Q: How can a nanobody grip a site where hydrophobic side chains lie among charged groups and loop backbone that needs hydrogen-bond partners? That is the problem posed by this target, a putative transcriptional regulator from Pseudomonadota.

The target sequence is: MAEYRYTECGLDNVLIVGVSFISDDAGEECIDIPNVHDLHRAIAEGITKKRSSMTGRELRFLRTEMGMTQAELARLVHREPLAISRWERGEVEAIDSNAEALIRLHAIQALEIDNPRIADLSAWCTPAAETPQIIIDGSQEGQYHVAA

The starting nanobody is: EVQLVESGGGLVQPGGSLRLSCAASGFNFGVYAMYWVRQAPGKGLEWVSEIDGQYGDTKYPQSVRGRFTISRDNAKNTLYLQMNSLRPEDTAVYYCAKGFGGGGGYRQYLNGLVRGQGTLVTVSS

Backbone model:
């Protein structure tokens, strides 16, 4: 079963399993990703349920998938737009955990992700030594799920 | 509803120039990476430029580098492609396409991107 590290979304920790390849007109192999919207929803689910604080790249992914500017997100969490920018560029060690919890909850609602228990979500917004991989099962055509 | 409307195509002689425009509506334009893609007769879609939403970073394939320039005006929700030193092989229907916030609208999922109806560019003597 083929695996693909999906760096095109701007993250370096997303692995898609069960994928197919096709050839383009130039003879290069290309991954076949039907229903990219569902793939991005599944990636967002992986981020919102990740058992460590989100990275700046993951924050940017969630914000843009929700269609929000940095200023709009800043208003949601009662911060200045510069604070969001600094978080996304990795200029701080960790995103404020209360702001992160609110951002995860907002993404869950906006992107129609299954709601976790609030206590679990709060516990997940803590720093870890390394960021986990987000593994996406793409074996069912056009359907993407976070691998258990 | 996301809408993308391309304009500015036409007939031009080799070595000439054209500027394409794309009017965007129905989404928060400045958040997303945007693309120009083209489809030559009898060929598949080919990526020809990318511009990031936040920092305006641009990328081009080798075939157009130095000749094409992508730009955007987020206040006007408009994407542009300046095409210089046009060649007959640039003849194609050019589409404006909405990407994702992190970039990533490479060849693998060009067909999955929302795009407009396209504008025809013909480069011929």
């Amino acid at each position: 079963m083929a695996e693909y590290r999906y760096t095109e979304c701007g993250l370096d920790n997303v692995l898609i399993v069960g994928v197919s390849f096709i050839s383009d007109d130039a003879g290069e192999e290309c991954i076949d990703i039907p229903n990219v919207h569902d793939l991005h929803r599944a990636i967002a689910e992986g981020i919102t349920k990740k058992r460590s604080s989100m990275t700046g790249r993951e924050l940017r992914f969630l914000r843009t998938e929700m269609g929000m500017t940095q200023a709009e997100l800043a208003r949601l969490v009662h911060r200045e737009p510069l604070a969001i920018s600094r978080w996304e560029r990795g200029e701080v060690e960790a995103i404020d955990s209360n702001a992160e919890a609110l951002i995860r909850l907002h993404a869950i609602q906006a992107l129609e992700i299954d709601n976790p228990r609030i206590a679990d979500l709060s516990a997940w917004c803590t720093p870890a030594a390394e960021t986990p991989q987000i593994i996406i099962d793409g074996s069912q055509e056009g359907q993407y799920h976070v691998a258990a | 509803e996301v809408q993308l409307v391309e304009s500015g195509g036409g007939l031009v002689q080799p070595g000439g120039s054209l500027r394409l425009s794309c009017a965007a509506s129905g989404f928060n334009f400045g958040v997303y990476a945007m693309y120009w893609v083209r489809q030559a007769p009898g060929k598949g879609l080919e990526w020809v430029s990318e511009i990031d939403g936040q920092y305006g970073d641009t990328k081009y394939p080798q075939s157009v580098r130095g000749r094409f320039t992508i730009s955007r005006d987020n206040a006007k929700n408009t994407l542009y492609l300046q095409m210089n030193s046009l060649r007959p092989e640039d003849t194609a229907v050019y589409y404006c396409a909405k990407g994702f916030g992190g970039g990533g609208g490479y060849r693998q999922y060009l067909n999955g991107l929302v795009r407009g109806q396209g504008t025809l560019v013909t480069v011929s003597s």

A: It has to cover the hydrophobic parts while replacing the hydrogen bonds that buried polar groups would otherwise make with water. Every structure and binding outcome here is computed, and none is measured. Numbering runs sequentially along each chain, without an antibody scheme. Each variant is made from and compared with the parent sequence, meaning the best design so far.

Q: Does N to S at binder position 28, in CDR1, reduce affinity for the target?

A: No, predicted affinity seems steady, and the parent sequence stays. N28 rests against target T69 and hydrogen-bonds to E72 and the backbone of G67, whereas serine only grazes G67. Elsewhere, contacts with target C30 and V36 disappear, but new hydrogen bonds from binder Y55 and G102 to target Q70 and T64 may compensate.

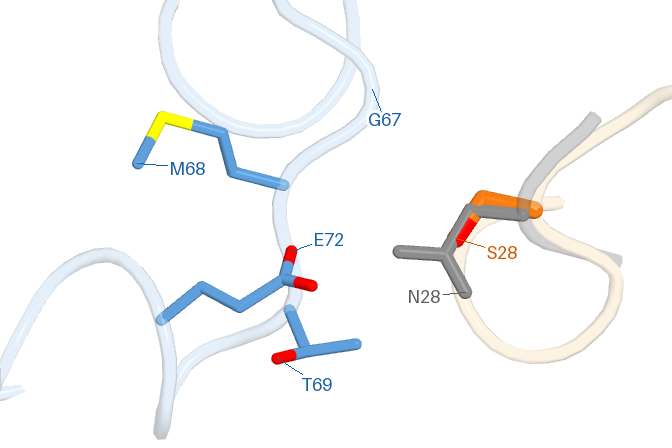
N to S at position 28, with the old side chain gray, the new one orange, and target G67, M68, T69 and E72 blue. Here and below, any dashes link polar atoms that lie close in one sampled model; the text counts only contacts that most of the models share.

Q: Does Y to F at position 32, also in CDR1, favour binding or disfavour it?

A: Neither, it seems from the prediction, so tyrosine stays. Both rings lie against target G67, which suggests that this contact has no need of the hydroxyl.

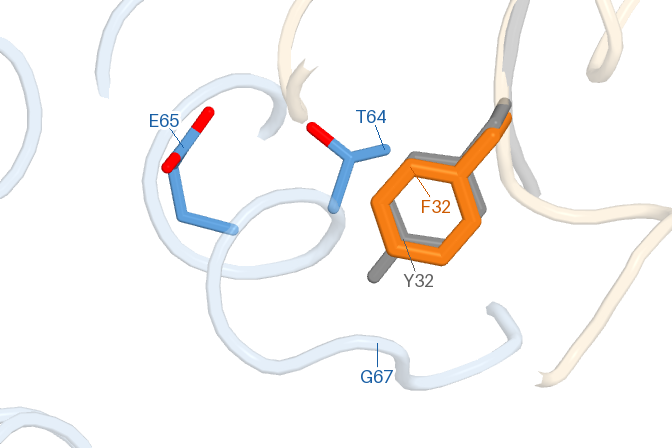
Y to F at position 32, with target T64, E65 and G67.

Q: Assess whether Q to G at position 108, in CDR3, damages binding.

A: It doesn't; modelled binding is stable, and the parent sequence is unchanged. Glutamine leans on target C30, which glycine hardly reaches, so that contact probably contributes little.

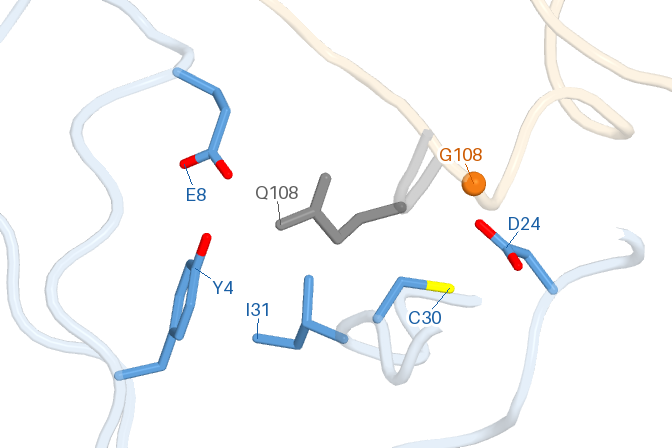
Q to G at position 108, with target D24, C30 and I31.

Q: Does G to V at position 101, in CDR3, reduce affinity?

A: Yes, predicted affinity decreases. G101 only brushes T64, on a target helix, yet with valine the nanobody has no reliable placement. A residue with little contact can still matter, perhaps by being small or flexible.

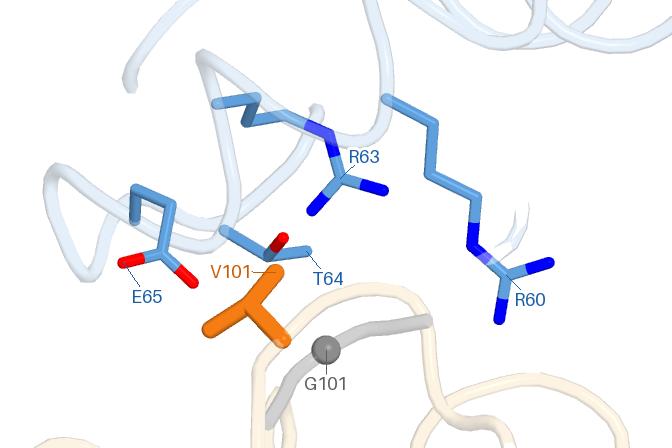
G to V at position 101, overlaid on the parent's pose, with target R60, R63, T64 and E65.

Q: Does G to H at position 101 favour binding or disfavour it?

A: The prediction disfavours it. Histidine offers hydrogen-bonding groups that valine lacks, but glycine's light contact with target T64 again gives way to an uncertain complex.

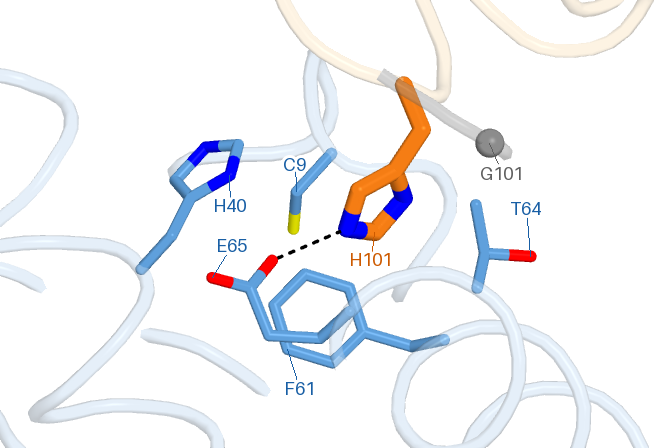
G to H at position 101, with target H40, F61, T64 and E65.

Q: Assess whether G to I at position 101 damages binding.

A: It does; predicted binding suffers, and no dependable arrangement emerges. Like valine, isoleucine branches next to the backbone, which may restrict the loop as it passes target T64.

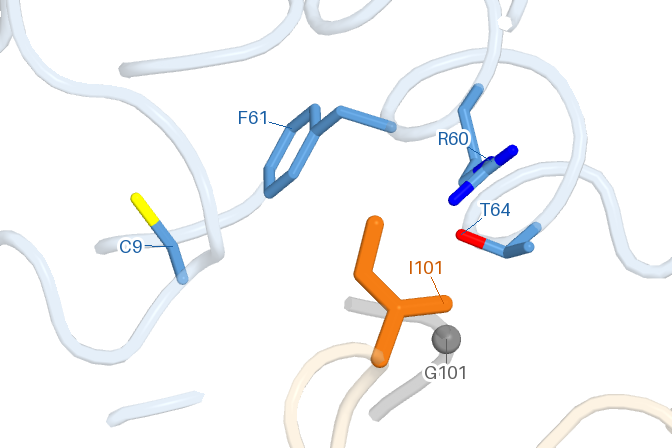
G to I at position 101, with target C9, R60, F61 and T64.

Q: Does G to P at position 102, next along CDR3, lower affinity?

A: Yes, affinity is expected to fall. G102 skims target E8, C9, G10 and T64, while the proline variant cannot be placed with confidence. Proline locks the backbone and removes its amide hydrogen, and either could be responsible.

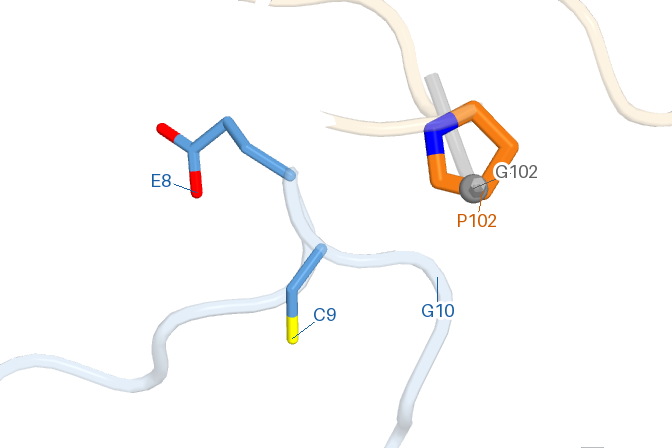
G to P at position 102, with target E8, C9 and G10.

Q: Is binding favoured or disfavoured by G to E at position 101?

A: Disfavoured, in the model. Putting a carboxylate where glycine skirts target T64 also leaves the binding mode unresolved. Hydrophobic, aromatic and acidic replacements all lose, so the likely issue is space or backbone freedom.

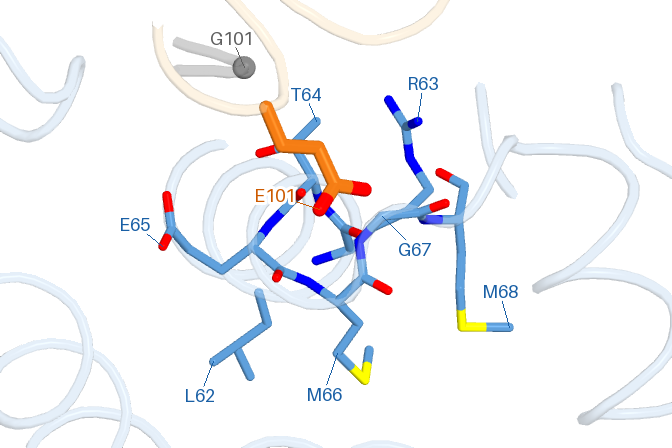
G to E at position 101, overlaid on the parent's pose, with target R63, T64, E65 and G67.

Q: Assess whether G to R at position 103, in CDR3, harms binding.

A: It does; computed binding suffers. G103 lightly touches the target loop at E8 and C9. Arginine could in principle pair with E8, but no trustworthy complex supports that, and its bulk may disturb this run of glycines.

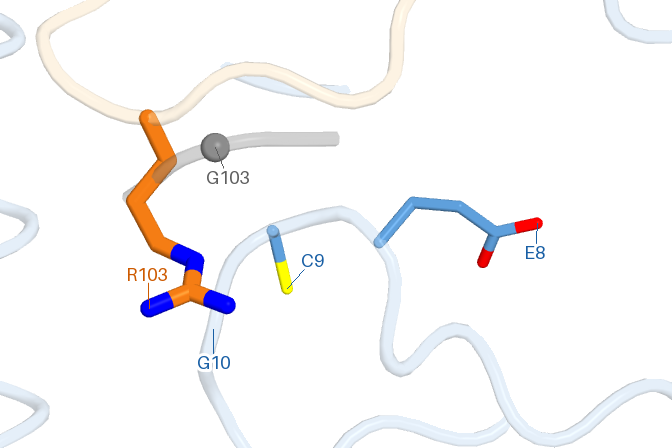
G to R at position 103, with target E8, C9 and G10.

Q: Back in CDR1, does N to L at position 28 reduce affinity?

A: Yes, predicted affinity drops, and the binder's placement becomes doubtful. Leucine cannot make asparagine's hydrogen bonds to target G67 and E72. Serine loses them without penalty, however, so a bulkier, hydrophobic group at this polar spot is the likelier problem.

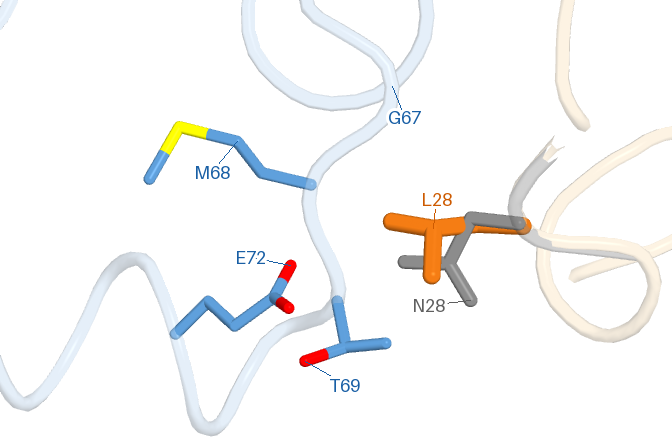
N to L at position 28, overlaid on the parent's pose, with target G67, T69 and E72.

Q: Does G to A at position 53, in CDR2, favour binding or disfavour it?

A: It favours predicted binding, and this variant becomes the parent sequence. Neither residue makes lasting contact with the target, so the effect seems indirect, perhaps through a steadier CDR2. Binder Y109 gains hydrogen bonds to target Y4 and E8, and the G102 backbone gains one to target T64, while Q108 and Y109 lose contact with target C30 and V36 respectively. The T64 bond also appears in neutral variants, so it is unlikely to explain the gain alone.

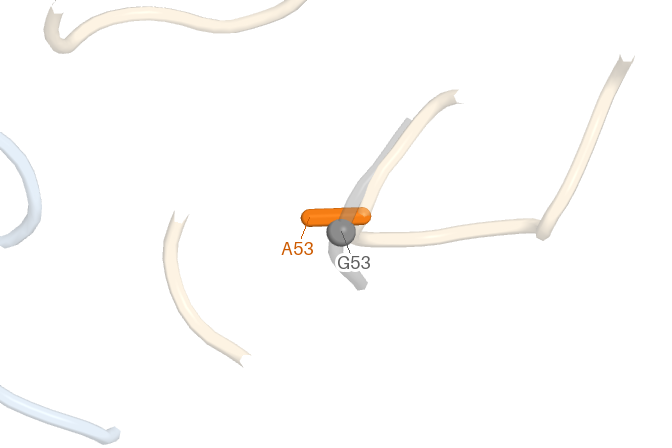
G to A at position 53, with no target residue near enough to draw.

Q: Assess whether F to G at position 100, in CDR3, damages binding.

A: It does; modelled binding suffers badly. The phenyl ring sits against V36 and H40 on a target helix. Glycine removes that hydrophobic cover, and no convincing complex remains.

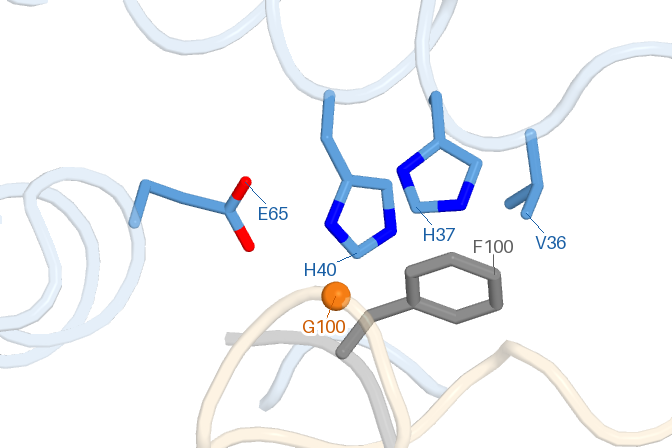
F to G at position 100, with target V36, H37, H40 and E65.

Q: Does F to Q at position 100 reduce affinity?

A: Yes, predicted affinity falls steeply, again without a reliable placement. Glutamine has considerable reach but is polar and flexible, so target V36 and H40 appear to need a broad nonpolar partner.

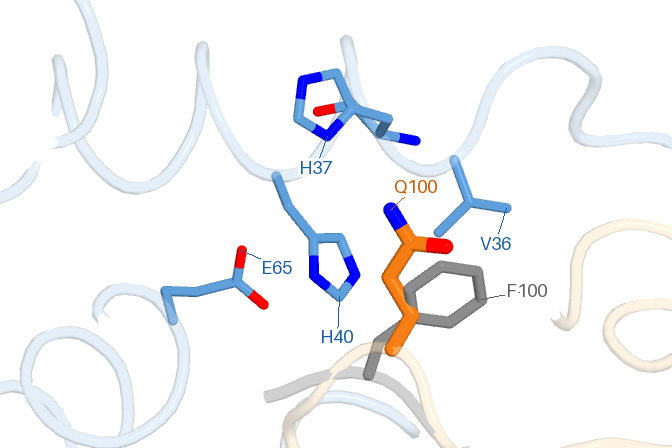
F to Q at position 100, overlaid on the parent's pose, with target V36, H37 and H40.

Q: Does G to S at position 102 favour binding or disfavour it?

A: The prediction strongly disfavours it. In the current parent sequence, the G102 backbone hydrogen-bonds to target R60 and T64, whereas serine leaves the complex uncertain. Even a small side chain may obstruct so close an approach or alter the loop's shape.

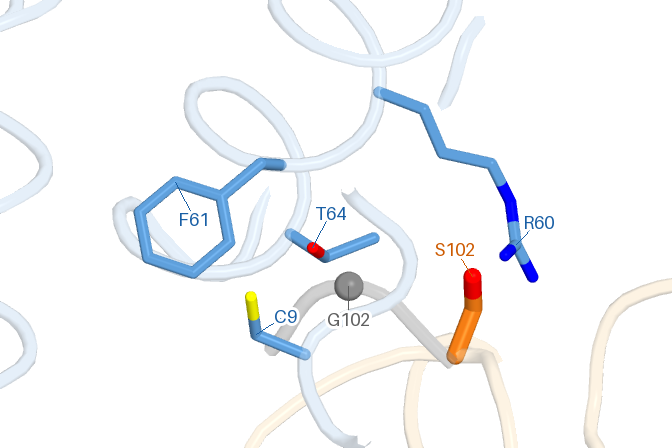
G to S at position 102, overlaid on the parent's pose, with target C9, R60, F61 and T64.

Q: Assess whether G to Q at position 112, in CDR3, damages binding.

A: It doesn't; predicted binding improves greatly, and the mutation joins A53 in the parent sequence. Glycine has no persistent target contact here. Glutamine hydrogen-bonds to the backbone of target I33 and V36 and nestles against P34 and V36. Its amide can both donate and accept hydrogen bonds, which plausibly suits this backbone, while its methylenes cover nonpolar surface. Binder Y109 also trades contacts with target Y4 and I31 for one with V36, and N28 settles against target T69.

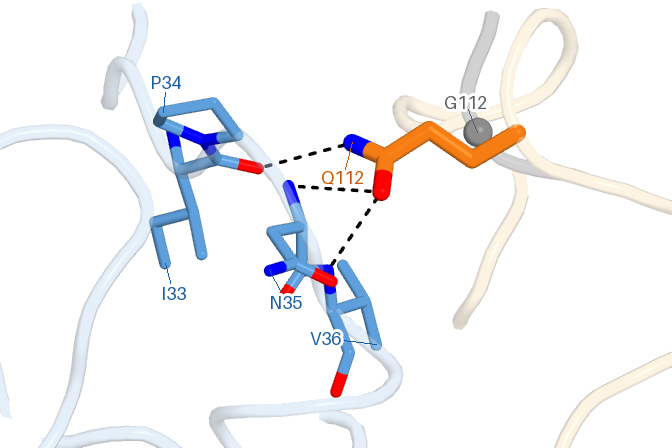
G to Q at position 112, with target I33, P34, N35 and V36.

Q: In this parent sequence, does Y to F at position 32 reduce affinity?

A: No, computed affinity seems steady, and tyrosine is retained. Y32 now hydrogen-bonds to the backbone of target T64. Phenylalanine gives up that bond but keeps the contact with target G67, suggesting that the hydroxyl gains little by exchanging water for this partner.

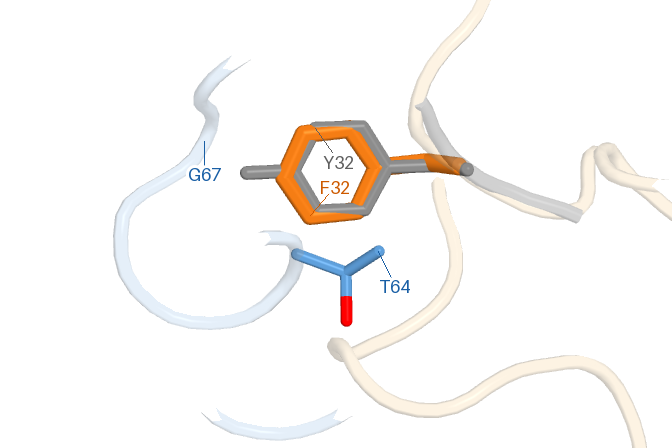
Y to F at position 32, with target T64 and G67.

Q: Does G to V at position 102 favour binding or disfavour it?

A: It heavily disfavours modelled binding. The backbone hydrogen bond to target T64 disappears, and valine makes only glancing contact with R60 and T64. Binder Q54 loses its hold on target R60, as does V31 on target G67. New contacts from binder Y106 to target Y6, E8 and V36 evidently do not make up for this. As with proline and serine, the loop probably cannot keep its fit.

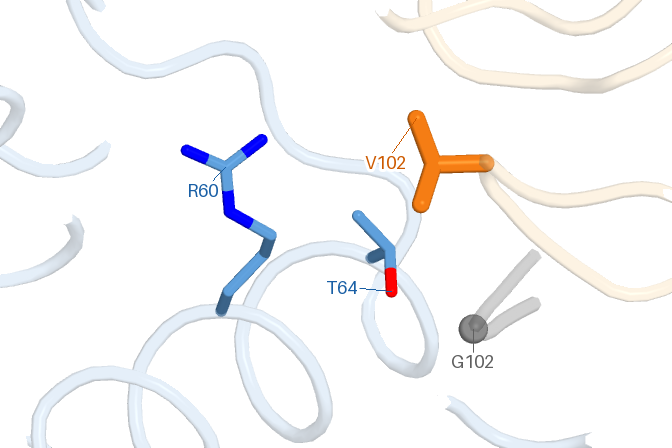
G to V at position 102, with the parent overlaid on the variant's pose beside target R60 and T64.

Q: Which design is best overall?

A: The one carrying G to A at position 53 and G to Q at position 112. It is predicted to bind far better than the start, with a confidently modelled interface.

Its sequence is: EVQLVESGGGLVQPGGSLRLSCAASGFNFGVYAMYWVRQAPGKGLEWVSEIDAQYGDTKYPQSVRGRFTISRDNAKNTLYLQMNSLRPEDTAVYYCAKGFGGGGGYRQYLNQLVRGQGTLVTVSS

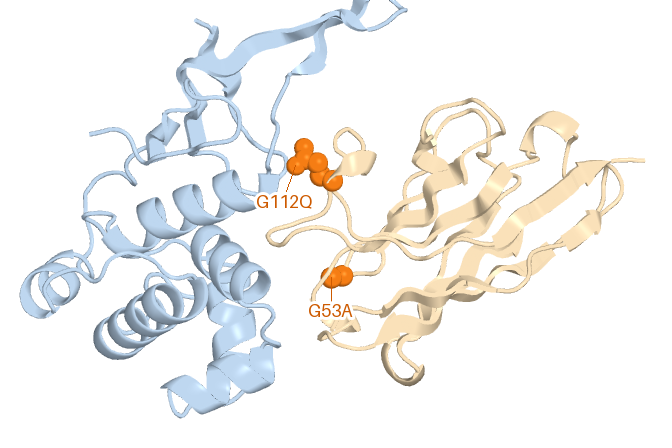
The whole final complex, with the target pale blue, the binder pale orange, and side chains that differ from the start as orange spheres.

Q: What does this target want from a binder?

A: The predictions favour a large hydrophobic ring at binder position 100, against target V36 and H40, and a glutamine at 112 that reaches the backbone of target I33 and V36. They favour glycine at 101 and 102, where the binder's backbone hydrogen-bonds to target E65 and T64, and alanine over glycine at 53, apparently for indirect support. Binder V31, Q54, Y106 and Y109 complete the modelled interface, though no variant tests them.

There is some freedom at 32, which accepts tyrosine or phenylalanine, at 108, which accepts glutamine or glycine, and at 28, where the small polar asparagine and serine both serve. The predictions argue against leucine at 28, arginine at 103, removing the ring at 100, and adding side chains at 101 or 102.